User: The target is small ribosomal subunit protein uS17 from Thermotoga petrophila.

Target sequence: MPRKRLTGIVVSDKMDKTVVVAVEKLVQHPIYKKYVKRTKKYHAHDERNECKIGDVVEIEETRPLSKTKRWRVVRIIQRFEPERVLKEEEDIQEEIEAVEGKGGVES

Starting nanobody, numbered sequentially along the chain: QLQLVESGGGLVQAGGSLRLSCTASGSTSSMGWFRQGPGKEREFVAYIVILAGFTYYADSVKGRFTISRDNAKNTLYLQMNSLKSEDTAVYYCAAFTITGGVYYVWGKGTRVTVSS

In silico complex, binder last:
């Protein structure tokens, strides 16, 4: 079986070389058949102390590093930088326009 | 597919208050408010990392605006107090989701006009 990878958001960065990552899933309720949100928190190794609260990260299952730490951060998908959010949206929009000859949003 | 619907915009006198709402149709991990004033670029207002309870504000609104969330209603709020004419803008809700991919979703905006 390949090593499991999950995508989550950093909710605590207070520990040395360890972050808490919240992973959210939509799970169908077995009786009512509607989807509900389930959240699970993982302790993940962050060797360089690079992750901050709000960062979107990918974590990968690994051998137990401690009693609670069985995961490591393999990449930061997106930094929590609100002003950079606007920049990234502009870059994506420009790329779409270059491919299609107009914006990705119809007027 | 995640959709966001803003409401609560309107005309208000300077010094007044207004509360904006944004309801999400699905799961969100973090949400925020942005605004675009007349002749200006869209700018950051306030943001919340939902599961951490972490909030972050632009300096221009700190102390006057409060971001909050009702998890049961899947609704984001922006309480705007001590409004100034420079707060006049179209206010946009934004959300990040990690369910089914990592991407930004934007609402259509709600207009706030602050008169003197």
């Amino acid at each position: 079986m390949p090593r499991k990878r999950l995508t989550g958001i950093v909710v605590s960065d207070k520990m040395d070389k360890t972050v808490v990552v919240a992973v959210e899933k939509l799970v169908q309720h077995p009786i009512y058949k509607k989807y509900v949100k389930r959240t699970k928190k993982y302790h993940a190794h962050d060797e360089r102390n690079e992750c901050k609260i709000g960062d979107v990260v990918e974590i990968e299952e690994t051998r137990p590093l401690s009693k609670t730490k069985r995961w490591r951060v393999v990449r930061i998908i997106q930094r929590f930088e609100p002003e950079r959010v606007l920049k990234e949206e502009e870059d994506i929009q420009e790329e779409i326009e270059a491919v299609e000859g107009k914006g990705g949003v119809e007027s | 597919q995640l959709q966001l619907v803003e409401s609560g915009g309107g005309l208000v006198q300077a010094g007044g208050s207004l509360r904006l709402s944004c309801t999400a149709s699905g799961s969100t991990s973090s949400m925020g408010w942005f605004r675009q004033g007349p002749g200006k670029e869209r700018e950051f207002v306030a943001y919340i990392v939902i599961l951490a309870g972490f909030t972050y504000y632009a300096d221009s609104v700190k102390g006057r605006f409060t971001i909050s969330r009702d998890n049961a209603k899947n609704t984001l709020y922006l309480q705007m107090n001590s409004l100034k004419s420079e707060d006049t803008a179209v206010y946009y809700c934004a959300a990040f989701t990690i369910t089914g991919g990592v991407y930004y979703v934007w609402g259509k905006g709600t207009r706030v006009t602050v008169s003197s």

Model: All structures and outcomes here are predictions from a structural model, plausible but not verified by measurement.

User: What does A to I at position 52 of the binder do?

Model: A52 rests against target V11. The variant is a poorer predicted binder, so the starting design remains the parent, the best design so far. No reliable bound arrangement emerges, and one possible reason is that branched isoleucine needs more room than this spot offers.

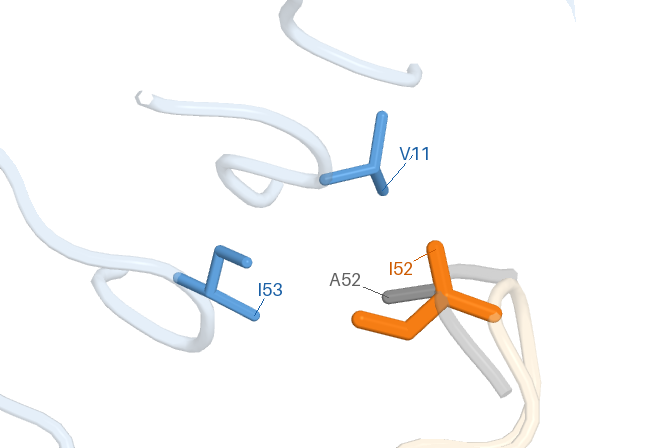
A to I at position 52, with the old side chain in gray, the new one in orange and target V11 and I53 in blue. These views use one predicted model apiece and draw its polar contacts as dashes; a bond that most other predictions lack is treated as absent in the text.

User: What about A to L at position 52, together with V to T at position 102?

Model: A52 touches target V11, while V102 lies against target V56 and I77. Predicted binding is weaker, and neither substitution is kept. The binder cannot be placed with confidence. Crowding at 52 or a hydroxyl in the nonpolar contact at 102 could be responsible, but this variant cannot separate them.

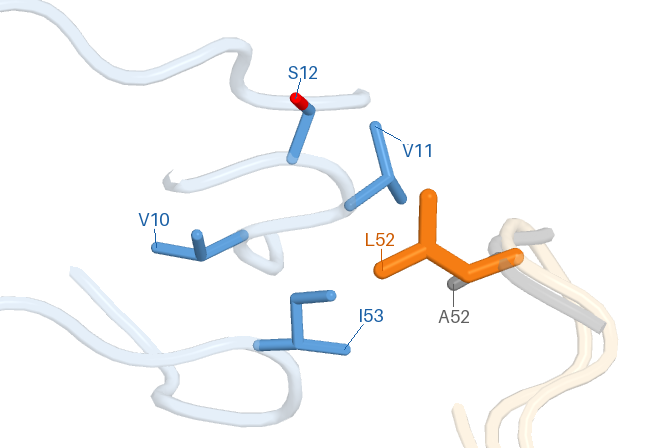
A to L at position 52, overlaid on the parent's pose, with target V10, V11, S12 and I53.

User: How does S to Q at position 29 fare?

Model: S29 only grazes target I9. Predicted binding is about the same, and the parent stays. Glutamine brushes target I9 and E24, probably too lightly for its extra length to matter.

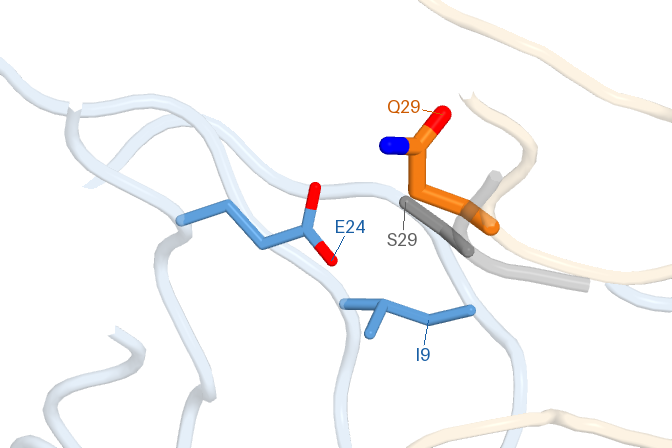
S to Q at position 29, beside target I9 and E24.

User: And S to E at position 27 with Y to M at position 104?

Model: S27 hydrogen-bonds to target E24, and Y104 lies against target Q78 and V85, with a hydrogen bond to Q78. The variant is level with the parent by the score and is set aside. E27 forms a salt bridge with target K37, while M104 keeps only the V85 contact. A gain may offset a loss, or both may be minor.

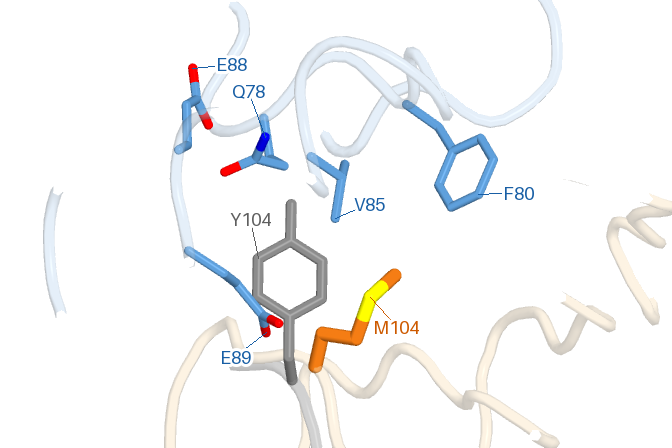
Y to M at position 104, among target Q78, F80, V85, E88 and E89.

User: What happens with S to M at position 27?

Model: This removes the serine hydroxyl near target E24, its hydrogen-bond partner. Predicted binding hardly moves, so serine stays. Methionine leans on target L26 and K37, and binder F44 gains contact with target F80. Nonpolar contact here seems worth about as much as the hydrogen bond.

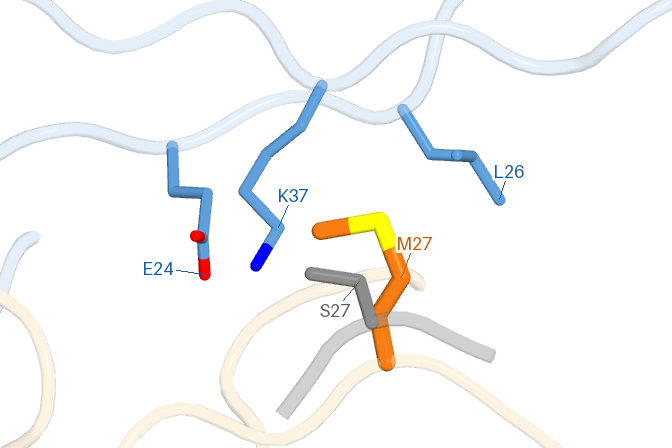
S to M at position 27, with target E24, L26 and K37.

User: What about S to W at position 29?

Model: The serine makes just a glancing contact with target I9. The variant is neither a better nor a poorer predicted binder, and is not kept. Tryptophan covers target G8 and I9, and binder W106 reaches target V85, but binder I98 loses target V56. The large ring may gain contact at a neighbor's expense.

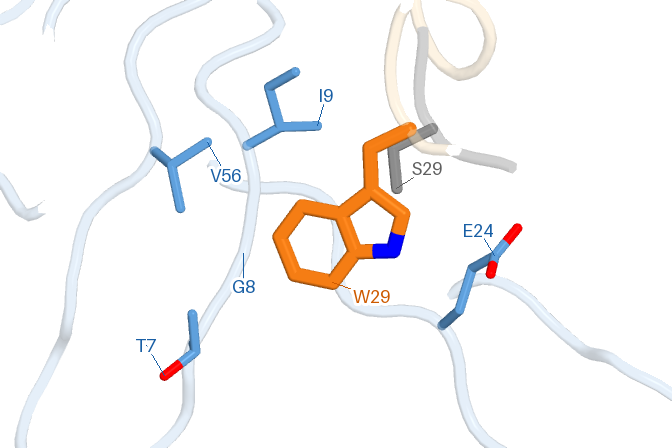
S to W at position 29, near target T7, G8, I9, E24 and V56.

User: How does Y to H at position 104 compare?

Model: Y104 touches target V85 and hydrogen-bonds to target Q78. By the score it is roughly a tie, and the parent stands. Histidine holds on to V85 but loses Q78, while binder W106 gains a hydrogen bond to target E89, which may compensate.

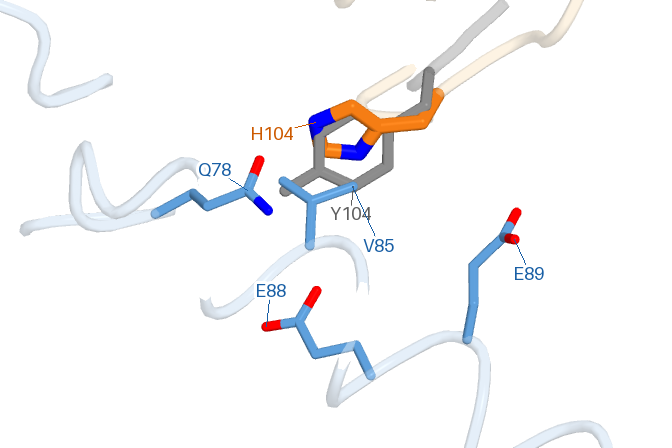
Y to H at position 104, with target Q78, V85, E88 and E89.

User: What does F to V at position 54 do?

Model: Binder F54 sits against I53, in a target loop. Predicted binding is essentially unchanged, as is the parent. Valine still reaches I53, although binder V102 loses target I77. The contact with I53 apparently does not require an aromatic ring.

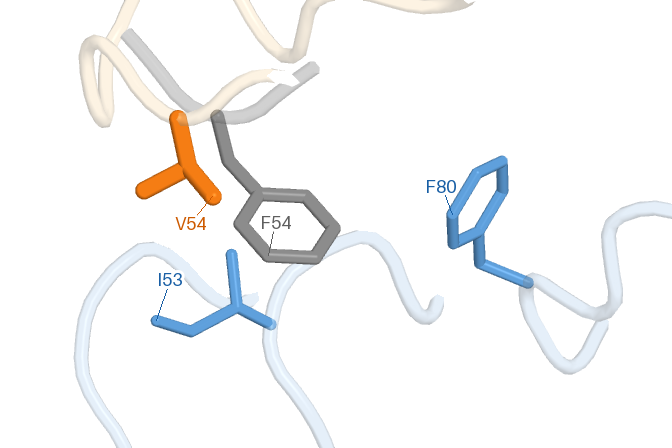
F to V at position 54, beside target I53 and F80.

User: And F to H at position 96?

Model: F96 only skims target Q78. This is a comparable predicted binder, so phenylalanine stays. Histidine makes a hydrogen bond to Q78, but such a bond may do little more than replace those both groups would make with water.

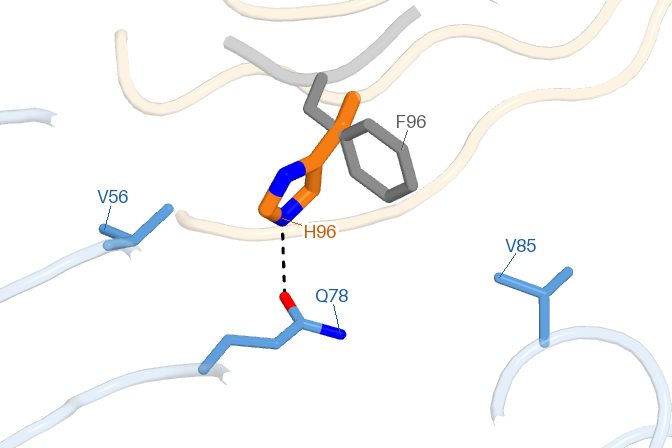
F to H at position 96, with target V56, Q78 and V85.

User: What comes of Y to N at position 104?

Model: The tyrosine spans target Q78 and V85, hydrogen-bonding to the former. Predicted binding holds steady, and the parent is retained. Asparagine merely brushes target V85 and E88, and binder S27 loses its hydrogen bond to target E24. This suggests that neither that bond nor the tyrosine's contacts contribute much.

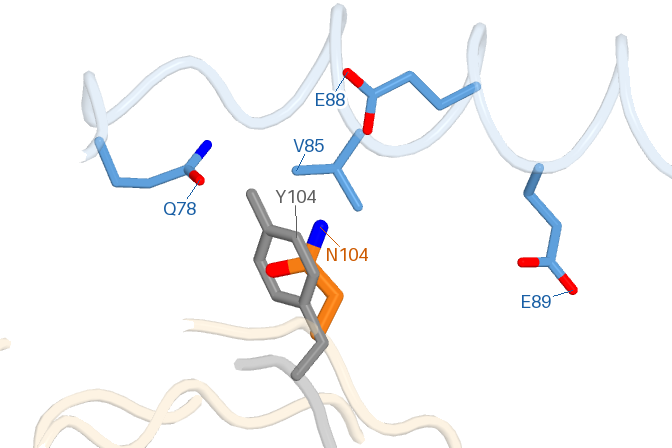
Y to N at position 104, near target Q78, V85, E88 and E89.

User: How about L to Y at position 51?

Model: L51 lies on A22 and E24, along a target strand. The variant is inferior by the score and is dropped. Its placement on the target is too uncertain to read contacts from. The longer, more rigid tyrosine may not fit where leucine does.

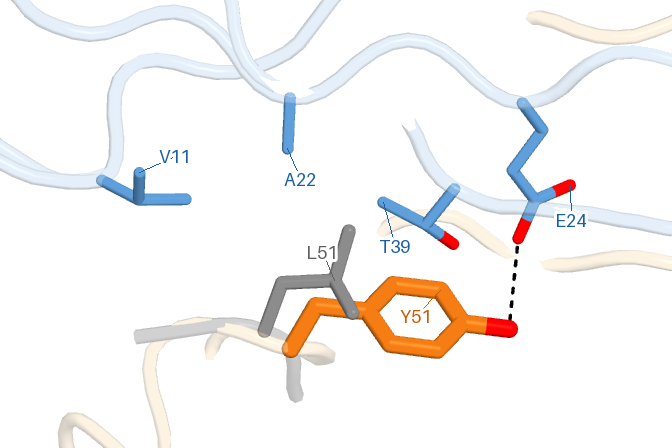
L to Y at position 51, with target V11, A22, E24 and T39.

User: What about I to V at position 98 plus Y to K at position 104?

Model: I98 touches target G8 and V56, and Y104 touches target Q78 and V85. Predicted binding is much the same, so neither substitution is carried forward. V98 keeps only V56, while K104 keeps V85 and forms a salt bridge with target D91. Binder S27 loses its bond to target E24. The charge pair may be too exposed to add much, or may just balance the losses.

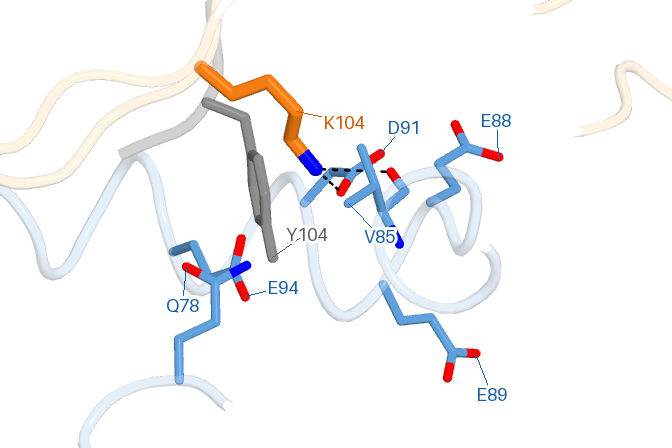
Y to K at position 104, among target Q78, V85, E88, E89, D91 and E94.

User: And V to I at position 49 with Y to N at position 104?

Model: V49 rests on target I9 and G54, and Y104 on target Q78 and V85. The variant about matches the parent by the score and does not replace it. I49 meets target I53 and G54, N104 only grazes Q78, and the bond from binder S27 to target E24 is again absent. Isoleucine seems to exchange one nonpolar contact for another.

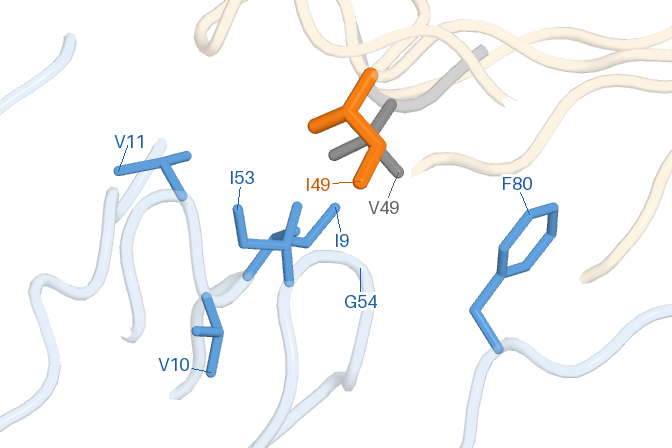
V to I at position 49, with target I9, V10, V11, I53, G54 and F80.

User: What about V to I at position 49 with F to V at position 54?

Model: In the parent, V49 contacts target I9 and G54, and F54 contacts target I53. This variant is a better predicted binder and becomes the parent, with both substitutions. I49 now lies against target I53, G54 and F80, and V54 keeps I53. Binder S29 settles onto target I9 and binder F34 onto target V85, while binder L51 loses target E24.

Neither substitution helps in its earlier variant, so the credit goes to the pair. Perhaps removing the ring at 54 lets the larger residue at 49 fit more closely against the target loop.

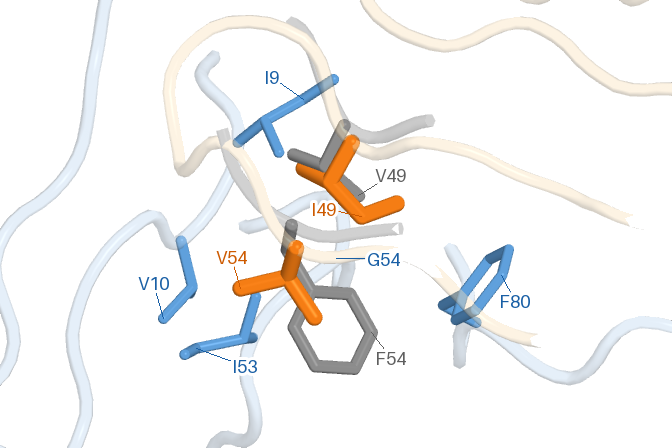
V to I at position 49 and F to V at position 54, with target I9, V10, I53, G54 and F80.

User: What does S to F at position 29 do?

Model: In this parent, S29 touches target I9 and hydrogen-bonds to target E24. Predicted binding is stronger, and F29 is carried forward. The ring spreads over target I9, A22 and E24. Binder Y47, L51 and A52 gain target V85, V11 and I53 respectively, while binder I98 loses target G8 and binder W106 loses target E89.

A flat, nonpolar ring probably covers these strands well. Glutamine may be too polar and tryptophan too large, though both come from a different parent, which limits the comparison.

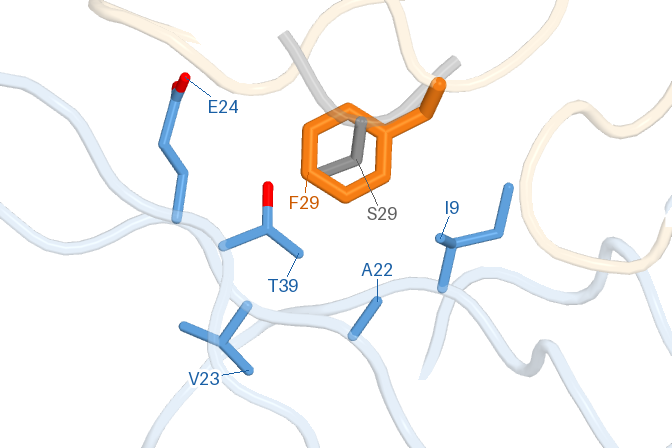
S to F at position 29, with target I9, A22, V23, E24 and T39.

User: How does V to K at position 54 fare?

Model: Binder V54 leans on target I53. The variant is superior by the score and is the new parent. Lysine touches the same I53 and has no new partner, so the contacts do not explain the gain. Its carbon chain may serve the contact while its charged tip stays in water.

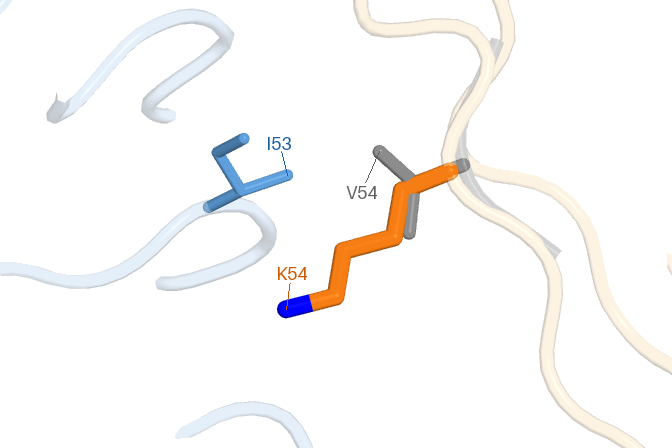
V to K at position 54, beside target I53.

User: And K to L at position 54?

Model: The lysine's only partner is target I53. Predicted binding is far weaker, so K54 stays. Leucine also touches I53, leaving the size of the drop unexplained. Since phenylalanine and valine are about equal, and lysine outranks valine and leucine, charge or polarity may matter more here than nonpolar bulk.

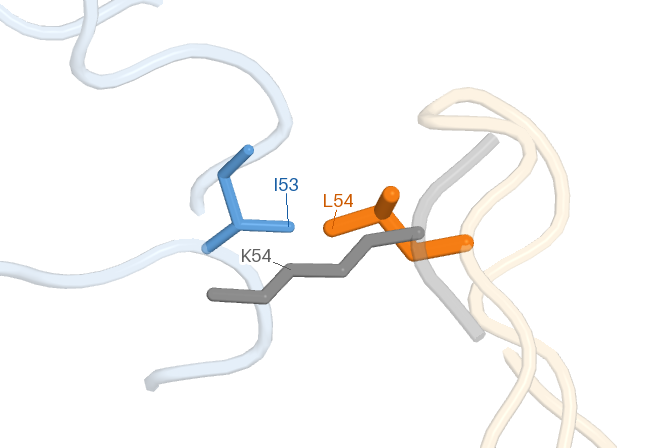
K to L at position 54, beside target I53.

User: What happens with Y to I at position 56?

Model: Binder Y56 lies across target F80 and P82, where a loop leads into a helix. The result is a much poorer predicted binder, and tyrosine is retained. Isoleucine keeps F80 but loses P82. Aromatic rings stack well against proline, and a shorter, branched side chain probably cannot span both residues.

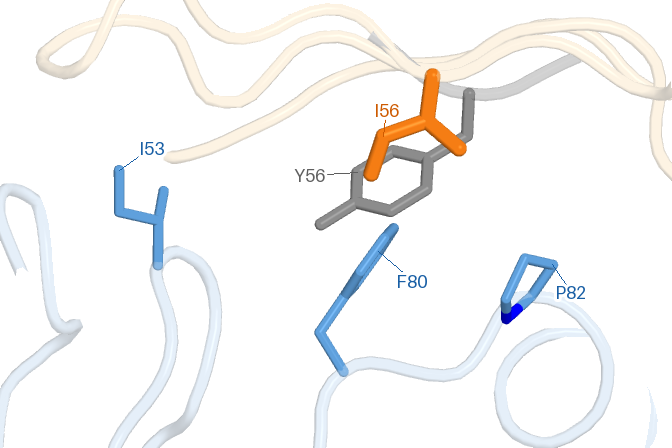
Y to I at position 56, with target I53, F80 and P82.

User: What about F to L at position 96?

Model: In the current parent, F96 contacts target I9 and V56. Predicted binding is stronger with leucine, which is kept. L96 touches only V56, while binder I98 gains target T7. The smaller, still nonpolar side chain may let the neighboring binder loop settle onto the strand, something polar histidine shows no sign of doing in the earlier parent.

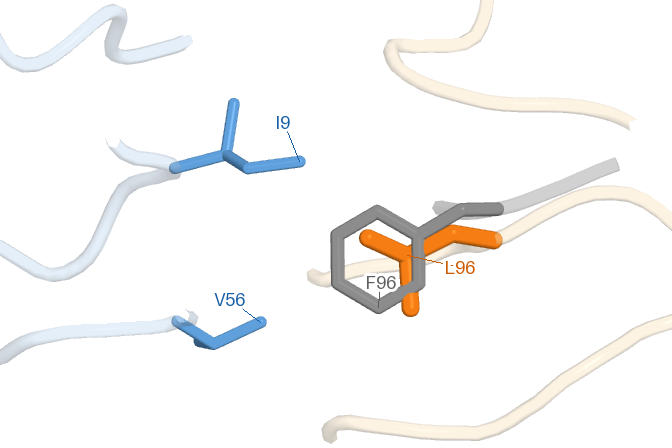
F to L at position 96, with target I9 and V56.

User: Which design is best overall?

Model: It combines S to F at position 29, V to I at position 49, F to K at position 54 and F to L at position 96. It is a far better predicted binder than the starting design, and its interface is modelled with confidence.

Its sequence: QLQLVESGGGLVQAGGSLRLSCTASGSTFSMGWFRQGPGKEREFVAYIIILAGKTYYADSVKGRFTISRDNAKNTLYLQMNSLKSEDTAVYYCAALTITGGVYYVWGKGTRVTVSS

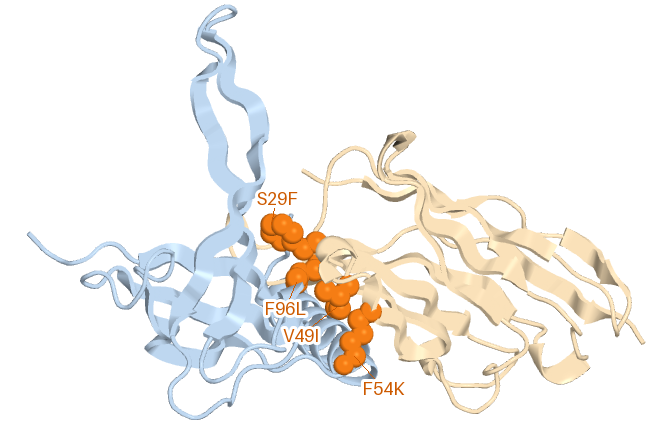
The whole final complex, with the target in pale blue, the binder in pale orange and the side chains that differ from the start as orange spheres.

User: What does this target want from a binder?

Model: The predictions favor well-fitted nonpolar contact across the target's strands, its I53 loop and the start of its helix at P82. On the binder, that means phenylalanine at 29 over target I9, A22 and E24, and tyrosine at 56 across target F80 and P82. Medium aliphatic side chains suit 49 and 96: isoleucine at 49, favored together with loss of the ring at 54, and leucine at 96 against target V56. At binder position 54, lysine is preferred to valine and strongly preferred to leucine.

Binder F34, R42, F44 and W106 line the target helix in the final model, with a salt bridge from R42 to target E89, but no variant tests them. Binder positions 27 and 104 accept varied side chains, and variants with new salt bridges there show no net predicted gain.

The predictions argue against enlarging binder L51 or A52 near target V11, replacing the ring at 56 with isoleucine, and putting leucine at 54. They favor matching the size and shape of each side chain to its site over simply adding bulk or polar bonds.